# Designing an antibody against a DUF982 protein

The starting design is an antibody Fv whose heavy chain lies across helices of a DUF982 domain-containing protein from the Rhizobium/Agrobacterium group, while both chains meet an adjoining loop. All structures and binding outcomes here are in silico predictions from a model, not measurements.

Target: MELWDVPIIVAGNEGGVAYTIGDSRAAIDFLLMRWPCALNHSYQTAIYVCGRSIADRNENAAAQEAFIAALSDADIAFDFMPASSQVGQAKA

Starting design: VH: QVQLVQSGAEVKKPGSSVKVSCKASGYTFTTDHYHWVRQAPGQGLEWIGVIIPVEDITAYNQKFKGRATITADKSTSTAYMELSSLRSEDTAVYYCARHVFKEDSDDDAEIVWGQGTLVTVSS VL: QIQLTQSPSSLSASVGDRVTITCSASSSVKQVYWYQQKPGKAPKAWIYKTSSLRSGVPSRFSGSGSGTDYTLTISSLQPEDFATYYCQQGGSLHGTFGGGTKVEIK

Modelled complex:
């Protein structure tokens, strides 16, 4: 499993549940199984780039960038996991 | 125009497997994702899983993990769904469907459905 | 996982009637999508992003709602509108489908 250097925390729909996205497979799973919004070109780009990066960790930065672009276009809140924070759910 | 053409109806015995095909015509097969959805007689729609052919990325409804296998053949622009260990409750119409992303729009993608494949599981 | 409950499960109505179908989510969602399905045919995308009509959908259809409560309304029912209508959470087919509302001829 090819981990991203800095995971991101994506806000949940309700209840304060957040999703930690630490690699491209987790990003793809979120896009395919938990996406709450319209599918647009940035969504499709995220799927493609994240898929490519599963086989090539040199693409991890591009994959994370594409995933963040999809979140931003959909107005989904996210934050980077702080290096000093190693406990559970992060705050949005 | 994107069209999805599915294989014909099948009659299967319990315990066997079925493989349904879904051929996409005319457009970008490898960059789109292809869903499989089924509908038992008199019931609603049930999502089985999805494939994104460009990297053979799949995801499954947990209910079908271990029994469903979704694959793609990029050279023929065809997606497949295989369901093993068939039971009578697997009798359903099986649909493939895809999102078609409009080239010059940020609007929601359009969904194109195959015509459906009836799979009947009976002794 | 979010569950969608459609109400009613079926209804009988006459041509010209105003029909309202509801879709209630077990927790707040951003939008719902509506599909129309006729017997023996695949579902058709009908309303996206809660209130936007797909191309070719007659203007007598409307969608509304927010949070947990969403509706599809047909202002004056026509013969071709007798079908089953499904709501779905999210923009992808992996999203939860409601159980459907069958609209029948009275």
């Amino acid at each position: 499993m090819e981990l991203w250097d800095v995971p991101i925390i994506v806000a949940g729909n309700e209840g304060g549940v957040a999703y930690t996205i630490g690699d491209s497979r987790a990003a793809i799973d979120f896009l395919l199984m938990r996406w709450p919004c319209a599918l647009n070109h940035s969504y499709q780009t995220a799927i493609y780039v994240c898929g490519r990066s599963i086989a090539d960790r040199n693409e991890n930065a591009a994959a994370q960038e594409a995933f963040i672009a999809a979140l931003s276009d959909a107005d989904i809140a996210f934050d980077f996991m702080p290096a000093s924070s190693q406990v559970g759910q992060a705050k949005a | 125009q994107v069209q999805l053409v599915q294989s014909g109806a099948e009659v299967k015995k319990p315990g066997s497997s079925v493989k349904v095909s879904c051929k996409a015509s005319g457009y970008t097969f490898t960059t789109d994702h292809y869903h499989w959805v089924r509908q038992a007689p008199g019931q609603g729609l049930e999502w089985i899983g999805v494939i994104i052919p460009v990297e053979d990325i799949t995801a499954y409804n947990q209910k079908f993990k271990g029994r469903a296998t979704i694959t793609a053949d990029k050279s023929t622009s065809t997606a497949y769904m295989e369901l093993s260990s068939l039971r009578s409750e697997d009798t359903a119409v099986y649909y493939c469907a895809r999102h078609v992303f409009k080239e010059d729009s940020d609007d929601d993608a359009e969904i194109v459905w195959g015509q459906g494949t009836l799979v009947t599981v009976s002794s | 996982q979010i569950q969608l409950t459609q109400s009613p499960s079926s209804l009988s109505a006459s041509v010209g009637d105003r029909v309202t179908i509801t879709c209630s989510a077990s927790s707040s969602v951003k939008q719902v999508y509506w599909y129309q399905q006729k017997p023996g045919k695949a579902p058709k995308a009908w309303i996206y992003k809660t209130s936007s009509l797909r191309s070719g959908v007659p203007s007598r259809f409307s969608g509304s709602g927010s949070g947990t409560d969403y509706t599809l309304t047909i202002s004056s029912l026509q013969p071709e509108d007798f079908a089953t209508y499904y709501c779905q959470q999210g923009g992808s087919l992996h999203g939860t489908f409601g159980g459907g509302t069958k609209v029948e001829i009275k």

Numbering is sequential along each chain. Heavy-chain V50, I52 and I57 cover a hydrophobic patch formed by target I28, L32 and I47. Heavy-chain A109 and light-chain G91 make backbone hydrogen bonds to target L39 and C37, respectively. Each trial makes one swap in the template, the best design so far.

## Light-chain H94V

Problem: Light-chain H94 rests on target L32, M33 and R34, hydrogen bonding to M33's backbone. How should valine compare?

Solution: Binding is predicted to be comparable, so the template stays. Valine keeps L32 and M33 but loses R34 and the hydrogen bond, suggesting both are dispensable.

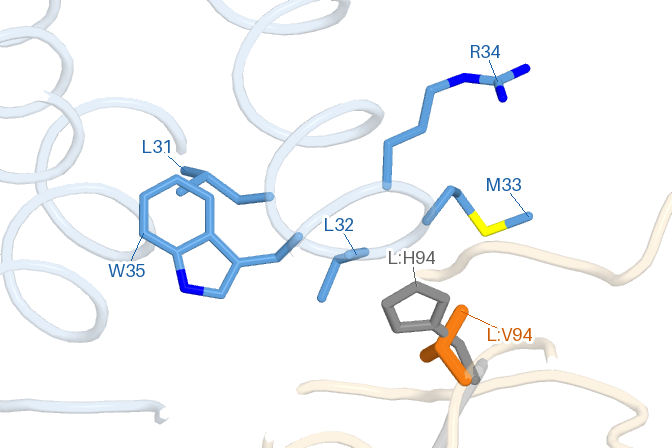
Light-chain H94V beside target L32, M33 and R34, with the old side chain gray, the new orange and the target blue. Each close-up shows one of several predicted models, with close polar atoms joined by dashes; the description keeps to bonds found in a majority of the models.

## Light-chain Q31Y

Problem: Light-chain Q31 hydrogen bonds to the backbone of target P36. Would tyrosine bind better or worse?

Solution: Neither, the model predicts, and the template stands. Tyrosine trades that bond for contact with target C37. Two light-chain hydrogen bonds appear elsewhere, without evident net benefit.

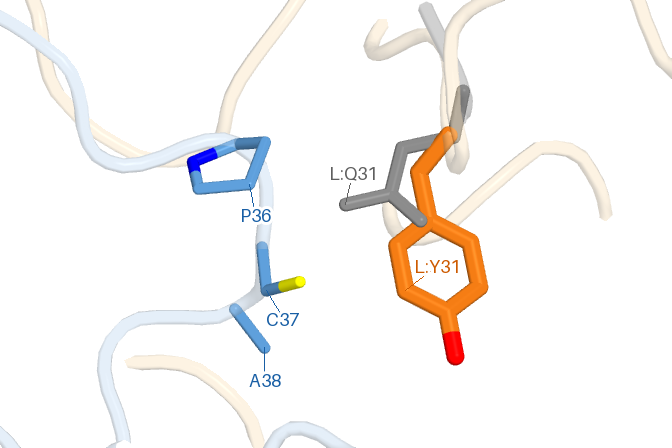
Light-chain Q31Y beside target P36, C37 and A38.

## Heavy-chain T58D

Problem: Heavy-chain T58 hydrogen bonds through its backbone to target R25. What does aspartate do to binding?

Solution: Predicted strength is unaffected, and T58 stays. Aspartate makes the same backbone bond, which probably depends little on the side chain.

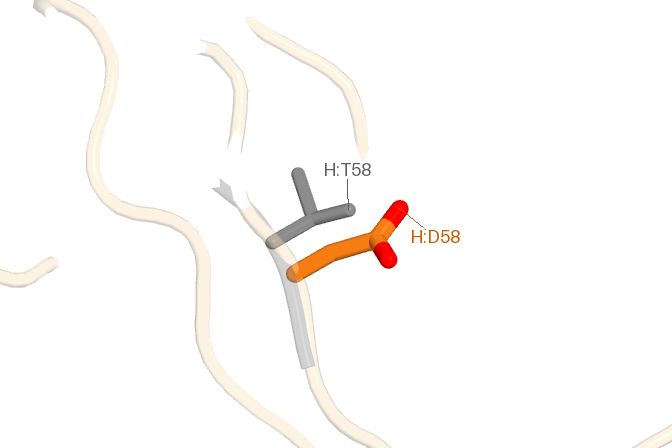
Heavy-chain T58D, with no target residue drawn.

## Light-chain Q31F

Problem: Phenylalanine replaces light-chain Q31, the hydrogen-bond partner of target P36. What outcome do you expect?

Solution: Modelled binding is similar, so Q31 stays. The ring only grazes target P36 and C37. With tyrosine also neutral, this position seems to offer aromatics little.

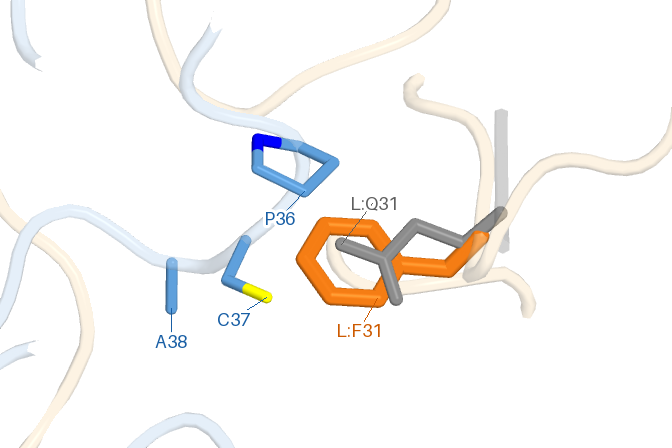
Light-chain Q31F beside target P36, C37 and A38.

## Heavy-chain E55F

Problem: Heavy-chain E55 lies against target G51 and R52. Would phenylalanine help or hurt?

Solution: Predicted binding is far better, and this becomes the template. Phenylalanine keeps both contacts and adds target Y48. Heavy-chain V54 leaves Y48, while heavy-chain T31 meets it and hydrogen bonds to target Q44. Having no side chain, G51 probably leaves a shelf on the helix where a flat, nonpolar ring fits better than a charged glutamate.

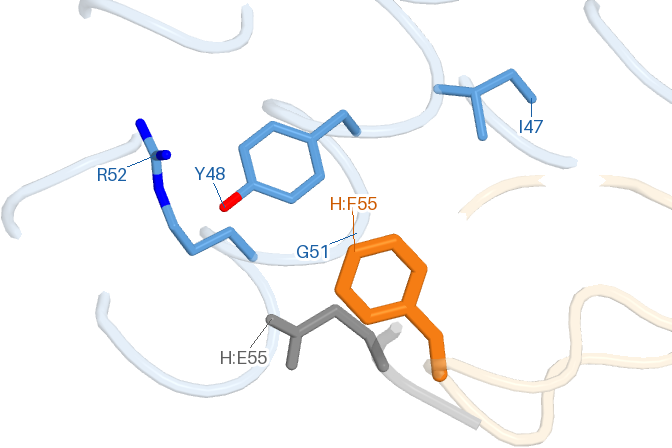
Heavy-chain E55F beside target I47, Y48, G51 and R52.

## Heavy-chain D104T

Problem: Heavy-chain D104 just brushes target H41. How does threonine affect binding?

Solution: Computed strength holds level, and the template stays. Threonine finds no lasting target contact, so a marginal interaction is apparently cheap to lose.

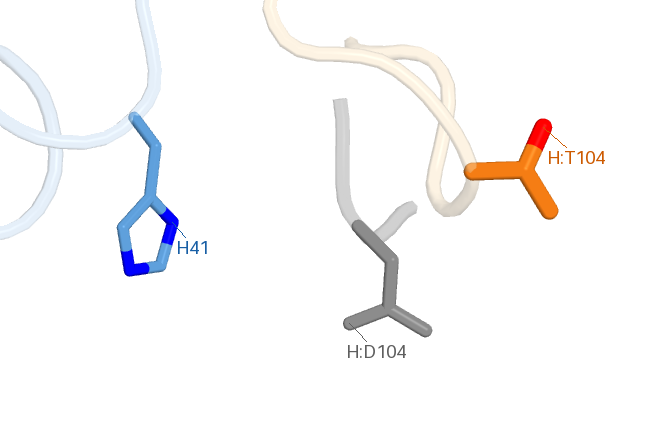
Heavy-chain D104T beside target H41.

## Light-chain S28L

Problem: Light-chain S28 scarcely reaches target N13. How should leucine fare?

Solution: Expected binding is comparable, and S28 stays. Leucine makes the same faint contact, so its larger nonpolar surface likely goes unused.

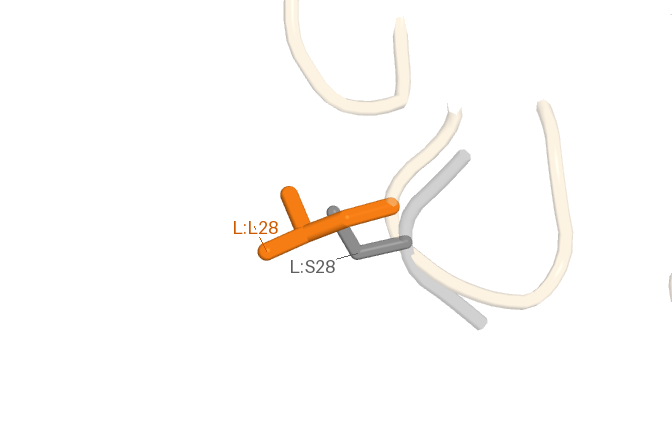
Light-chain S28L, with no target residue drawn.

## Heavy-chain A59S

Problem: Heavy-chain A59 sits against target L32 and M33. Would serine be better or worse?

Solution: Neither, by prediction, so A59 stays. Serine keeps only M33, and light-chain H94 loses its hold on target W35. Serine may be small enough to fit despite its polarity.

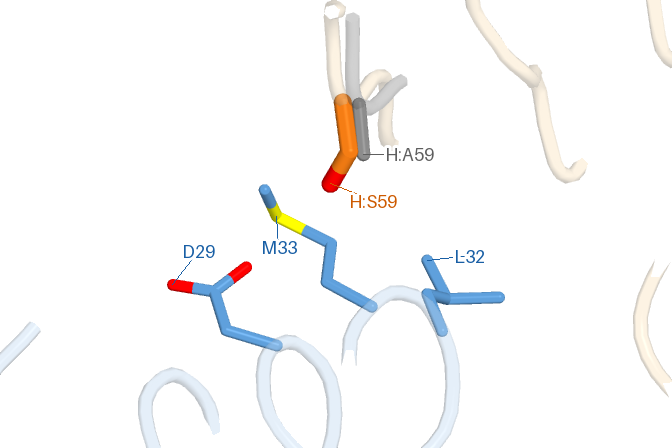
Heavy-chain A59S beside target D29, L32 and M33.

## Light-chain G90D

Problem: Light-chain G90 skims target W35, P36 and C37. What is the impact of aspartate?

Solution: Modelled strength is about the same, and G90 stays. Aspartate leans on P36, while hydrogen bonds from light-chain G91 to target C37 and heavy-chain D108 to target L39 disappear. The contacts do not explain why this costs so little.

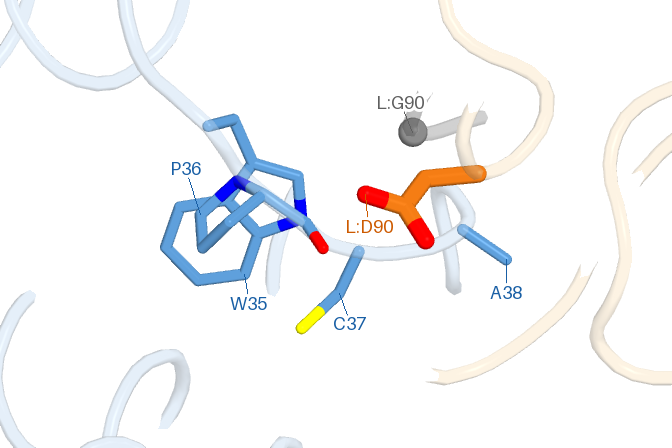
Light-chain G90D beside target W35, P36, C37 and A38.

## Light-chain S92I

Problem: Light-chain S92 contacts target L39. How should isoleucine compare?

Solution: Predicted binding is similar, leaving the template unchanged. Isoleucine adds target M33 and W35, but heavy-chain A59 and light-chain H94 both leave target L32, and H94 loses a hydrogen bond to W35. Gains and losses may cancel.

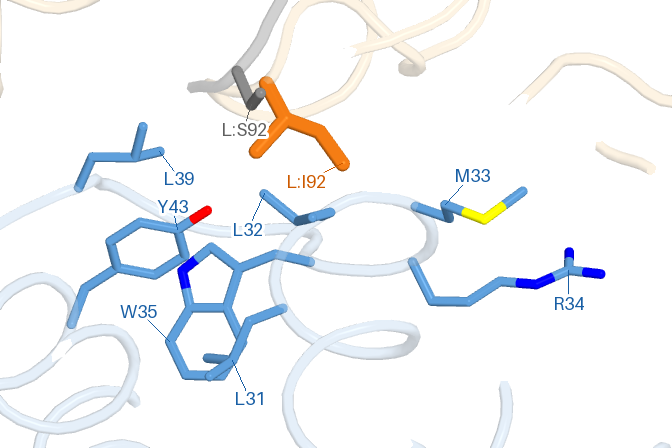
Light-chain S92I beside target L32, M33, W35 and L39.

## Heavy-chain F101Q

Problem: Heavy-chain F101 covers target L39, N40 and Q44. Would glutamine strengthen or weaken binding?

Solution: Neither, in the model, and F101 stays. Glutamine settles against target N40 and H41, polar neighbours that may suit an amide well enough to offset the lost ring.

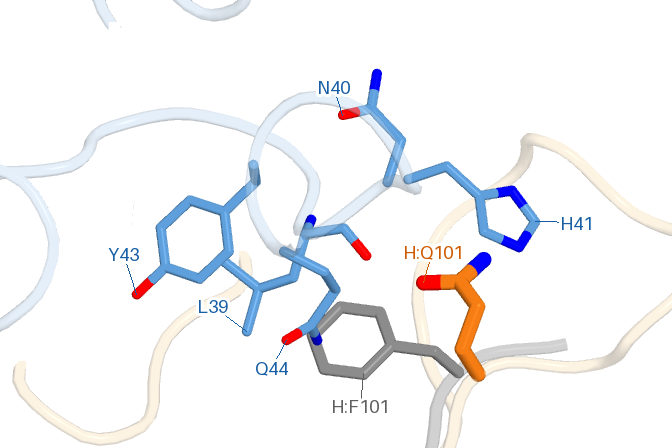
Heavy-chain F101Q beside target L39, N40, H41 and Q44.

## Heavy-chain I57A

Problem: Heavy-chain I57 presses against target I28. What does alanine do to binding?

Solution: Predicted strength decreases, so I57 stays. Alanine only brushes target R25 and I28. A lone methyl group is probably too short to cover this end of the hydrophobic patch.

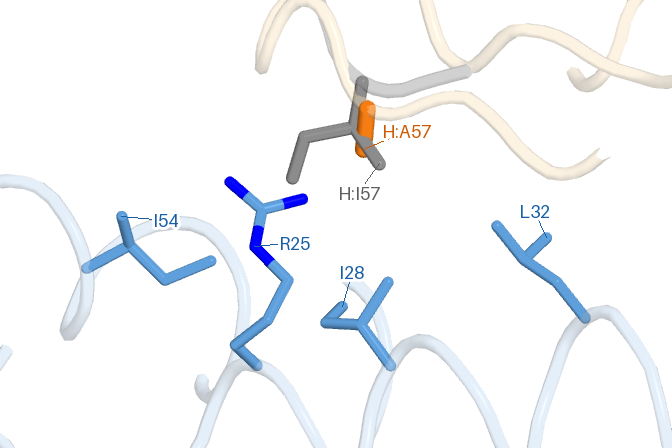
Heavy-chain I57A beside target R25, I28, L32 and I54.

## Heavy-chain H33I

Problem: Heavy-chain H33 touches target Y43 and I47 and hydrogen bonds to Y43. What do you expect from isoleucine?

Solution: Binding is predicted to improve, and H33I joins the template. Isoleucine touches both residues without the hydrogen bond, and heavy-chain T31 loses its bond to target Q44. Burying polar atoms means stripping away water, so a wholly nonpolar side chain may suit this patch better.

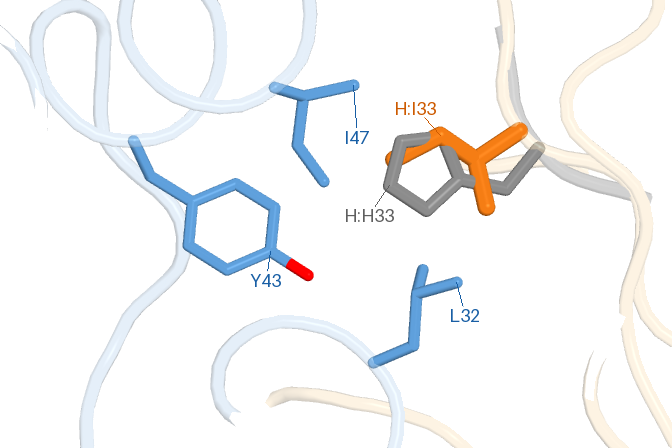
Heavy-chain H33I beside target L32, Y43 and I47.

## Heavy-chain I52T

Problem: Heavy-chain I52 bridges target L32 and I47. Would threonine be better or worse?

Solution: Worse, by prediction, so I52 stays. Threonine keeps L32 but loses I47, and contacts gained elsewhere do not compensate. It is likely too short and polar for this spot.

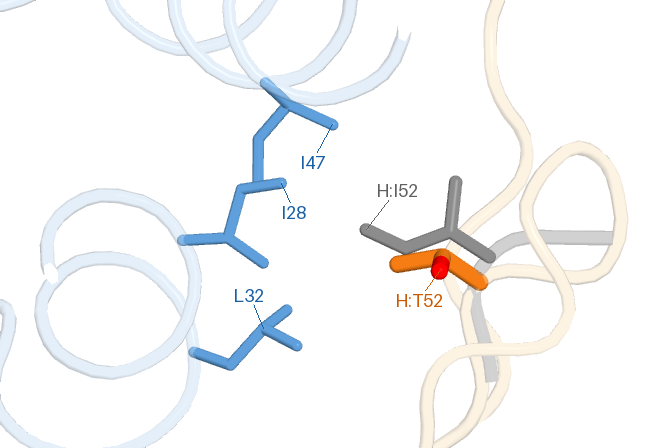
Heavy-chain I52T beside target I28, L32 and I47.

## Light-chain S27A

Problem: Light-chain S27 makes glancing contact with target E14. How does alanine affect binding?

Solution: Computed strength is essentially unaffected, and S27 stays. Alanine has no consistent target partner, suggesting that the serine hydroxyl contributes little.

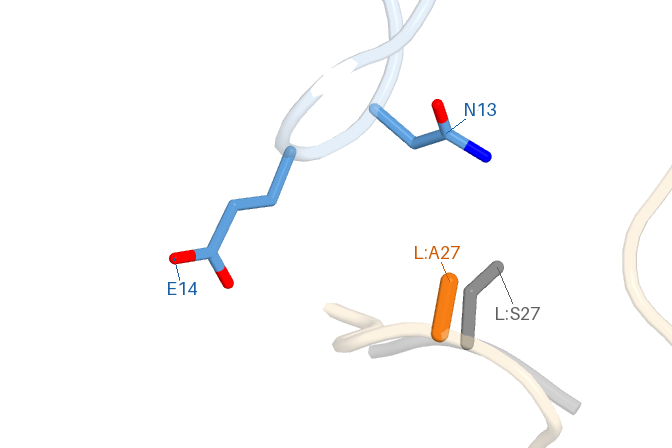
Light-chain S27A beside target N13 and E14.

## Light-chain H94A

Problem: Light-chain H94 now lies along target L32 through W35, hydrogen bonding to the backbones of L32 and M33. How should alanine fare?

Solution: Predicted binding improves, and H94A enters the template. Alanine merely grazes L32 and M33. However, light-chain S92 leaves target L39 and hydrogen bonds to L32's backbone, while heavy-chain I57 reaches target I54. Removing bulk may let neighbours settle. Valine, neutral on an earlier template, perhaps frees too little room.

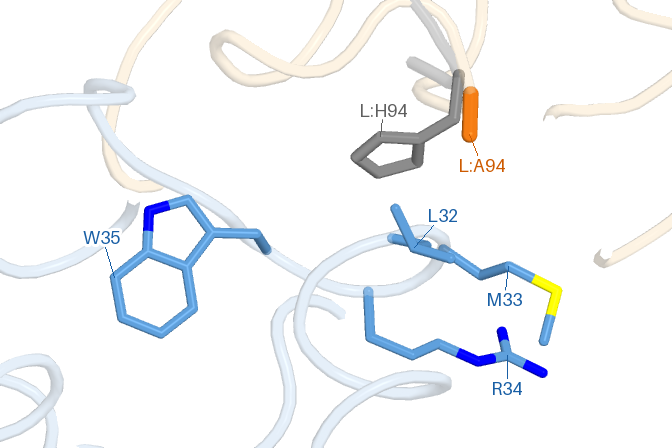
Light-chain H94A beside target L32, M33, R34 and W35.

## Heavy-chain I52L

Problem: Heavy-chain I52 still spans target L32 and I47. Would leucine help or hurt?

Solution: Neither, the model predicts, so the template stands. Leucine keeps I47 and loses L32, while heavy-chain I33 shifts from target I47 to Y43. Unlike threonine, leucine preserves nonpolar bulk, which seems to matter more than exact branching.

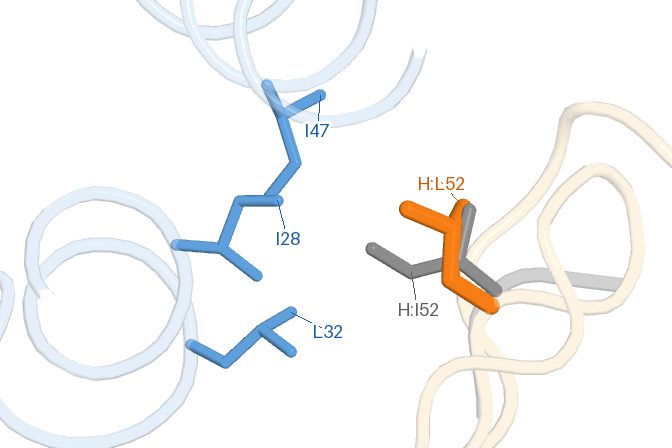
Heavy-chain I52L beside target I28, L32 and I47.

## What this target wants

The best design carries heavy-chain E55F and H33I with light-chain H94A, and is predicted to bind far better than the start.

Final design: VH: QVQLVQSGAEVKKPGSSVKVSCKASGYTFTTDIYHWVRQAPGQGLEWIGVIIPVFDITAYNQKFKGRATITADKSTSTAYMELSSLRSEDTAVYYCARHVFKEDSDDDAEIVWGQGTLVTVSS VL: QIQLTQSPSSLSASVGDRVTITCSASSSVKQVYWYQQKPGKAPKAWIYKTSSLRSGVPSRFSGSGSGTDYTLTISSLQPEDFATYYCQQGGSLAGTFGGGTKVEIK

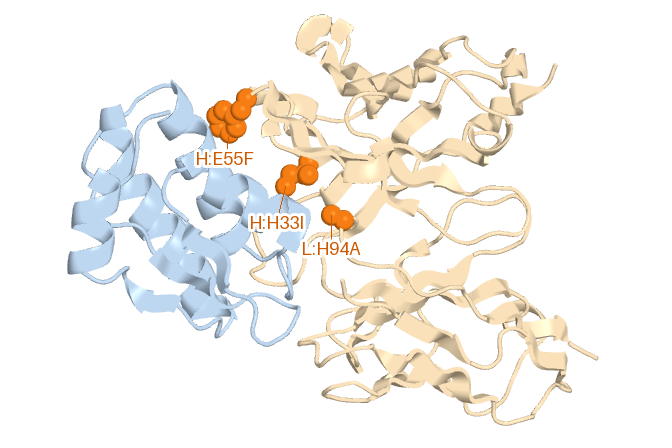
The final complex, with the target pale blue, the binder pale orange and side chains that differ from the start as orange spheres.

The predictions favor nonpolar cover for the target's helices. On the heavy chain, that means an aromatic ring at 55 against target Y48, G51 and R52, and sizeable aliphatic side chains at 33, 52 and 57 over target I28, L32, I47 and I54. They disfavor shrinking heavy-chain I57 or making I52 smaller and polar.

Near target L32 and M33, they favor a small side chain at light-chain 94, even at the cost of histidine's hydrogen bonds. The adjoining loop remains held by backbone bonds from heavy-chain A109 and light-chain G91. Extra bulk at light-chain 28, 31, 90 or 92 brings no predicted gain.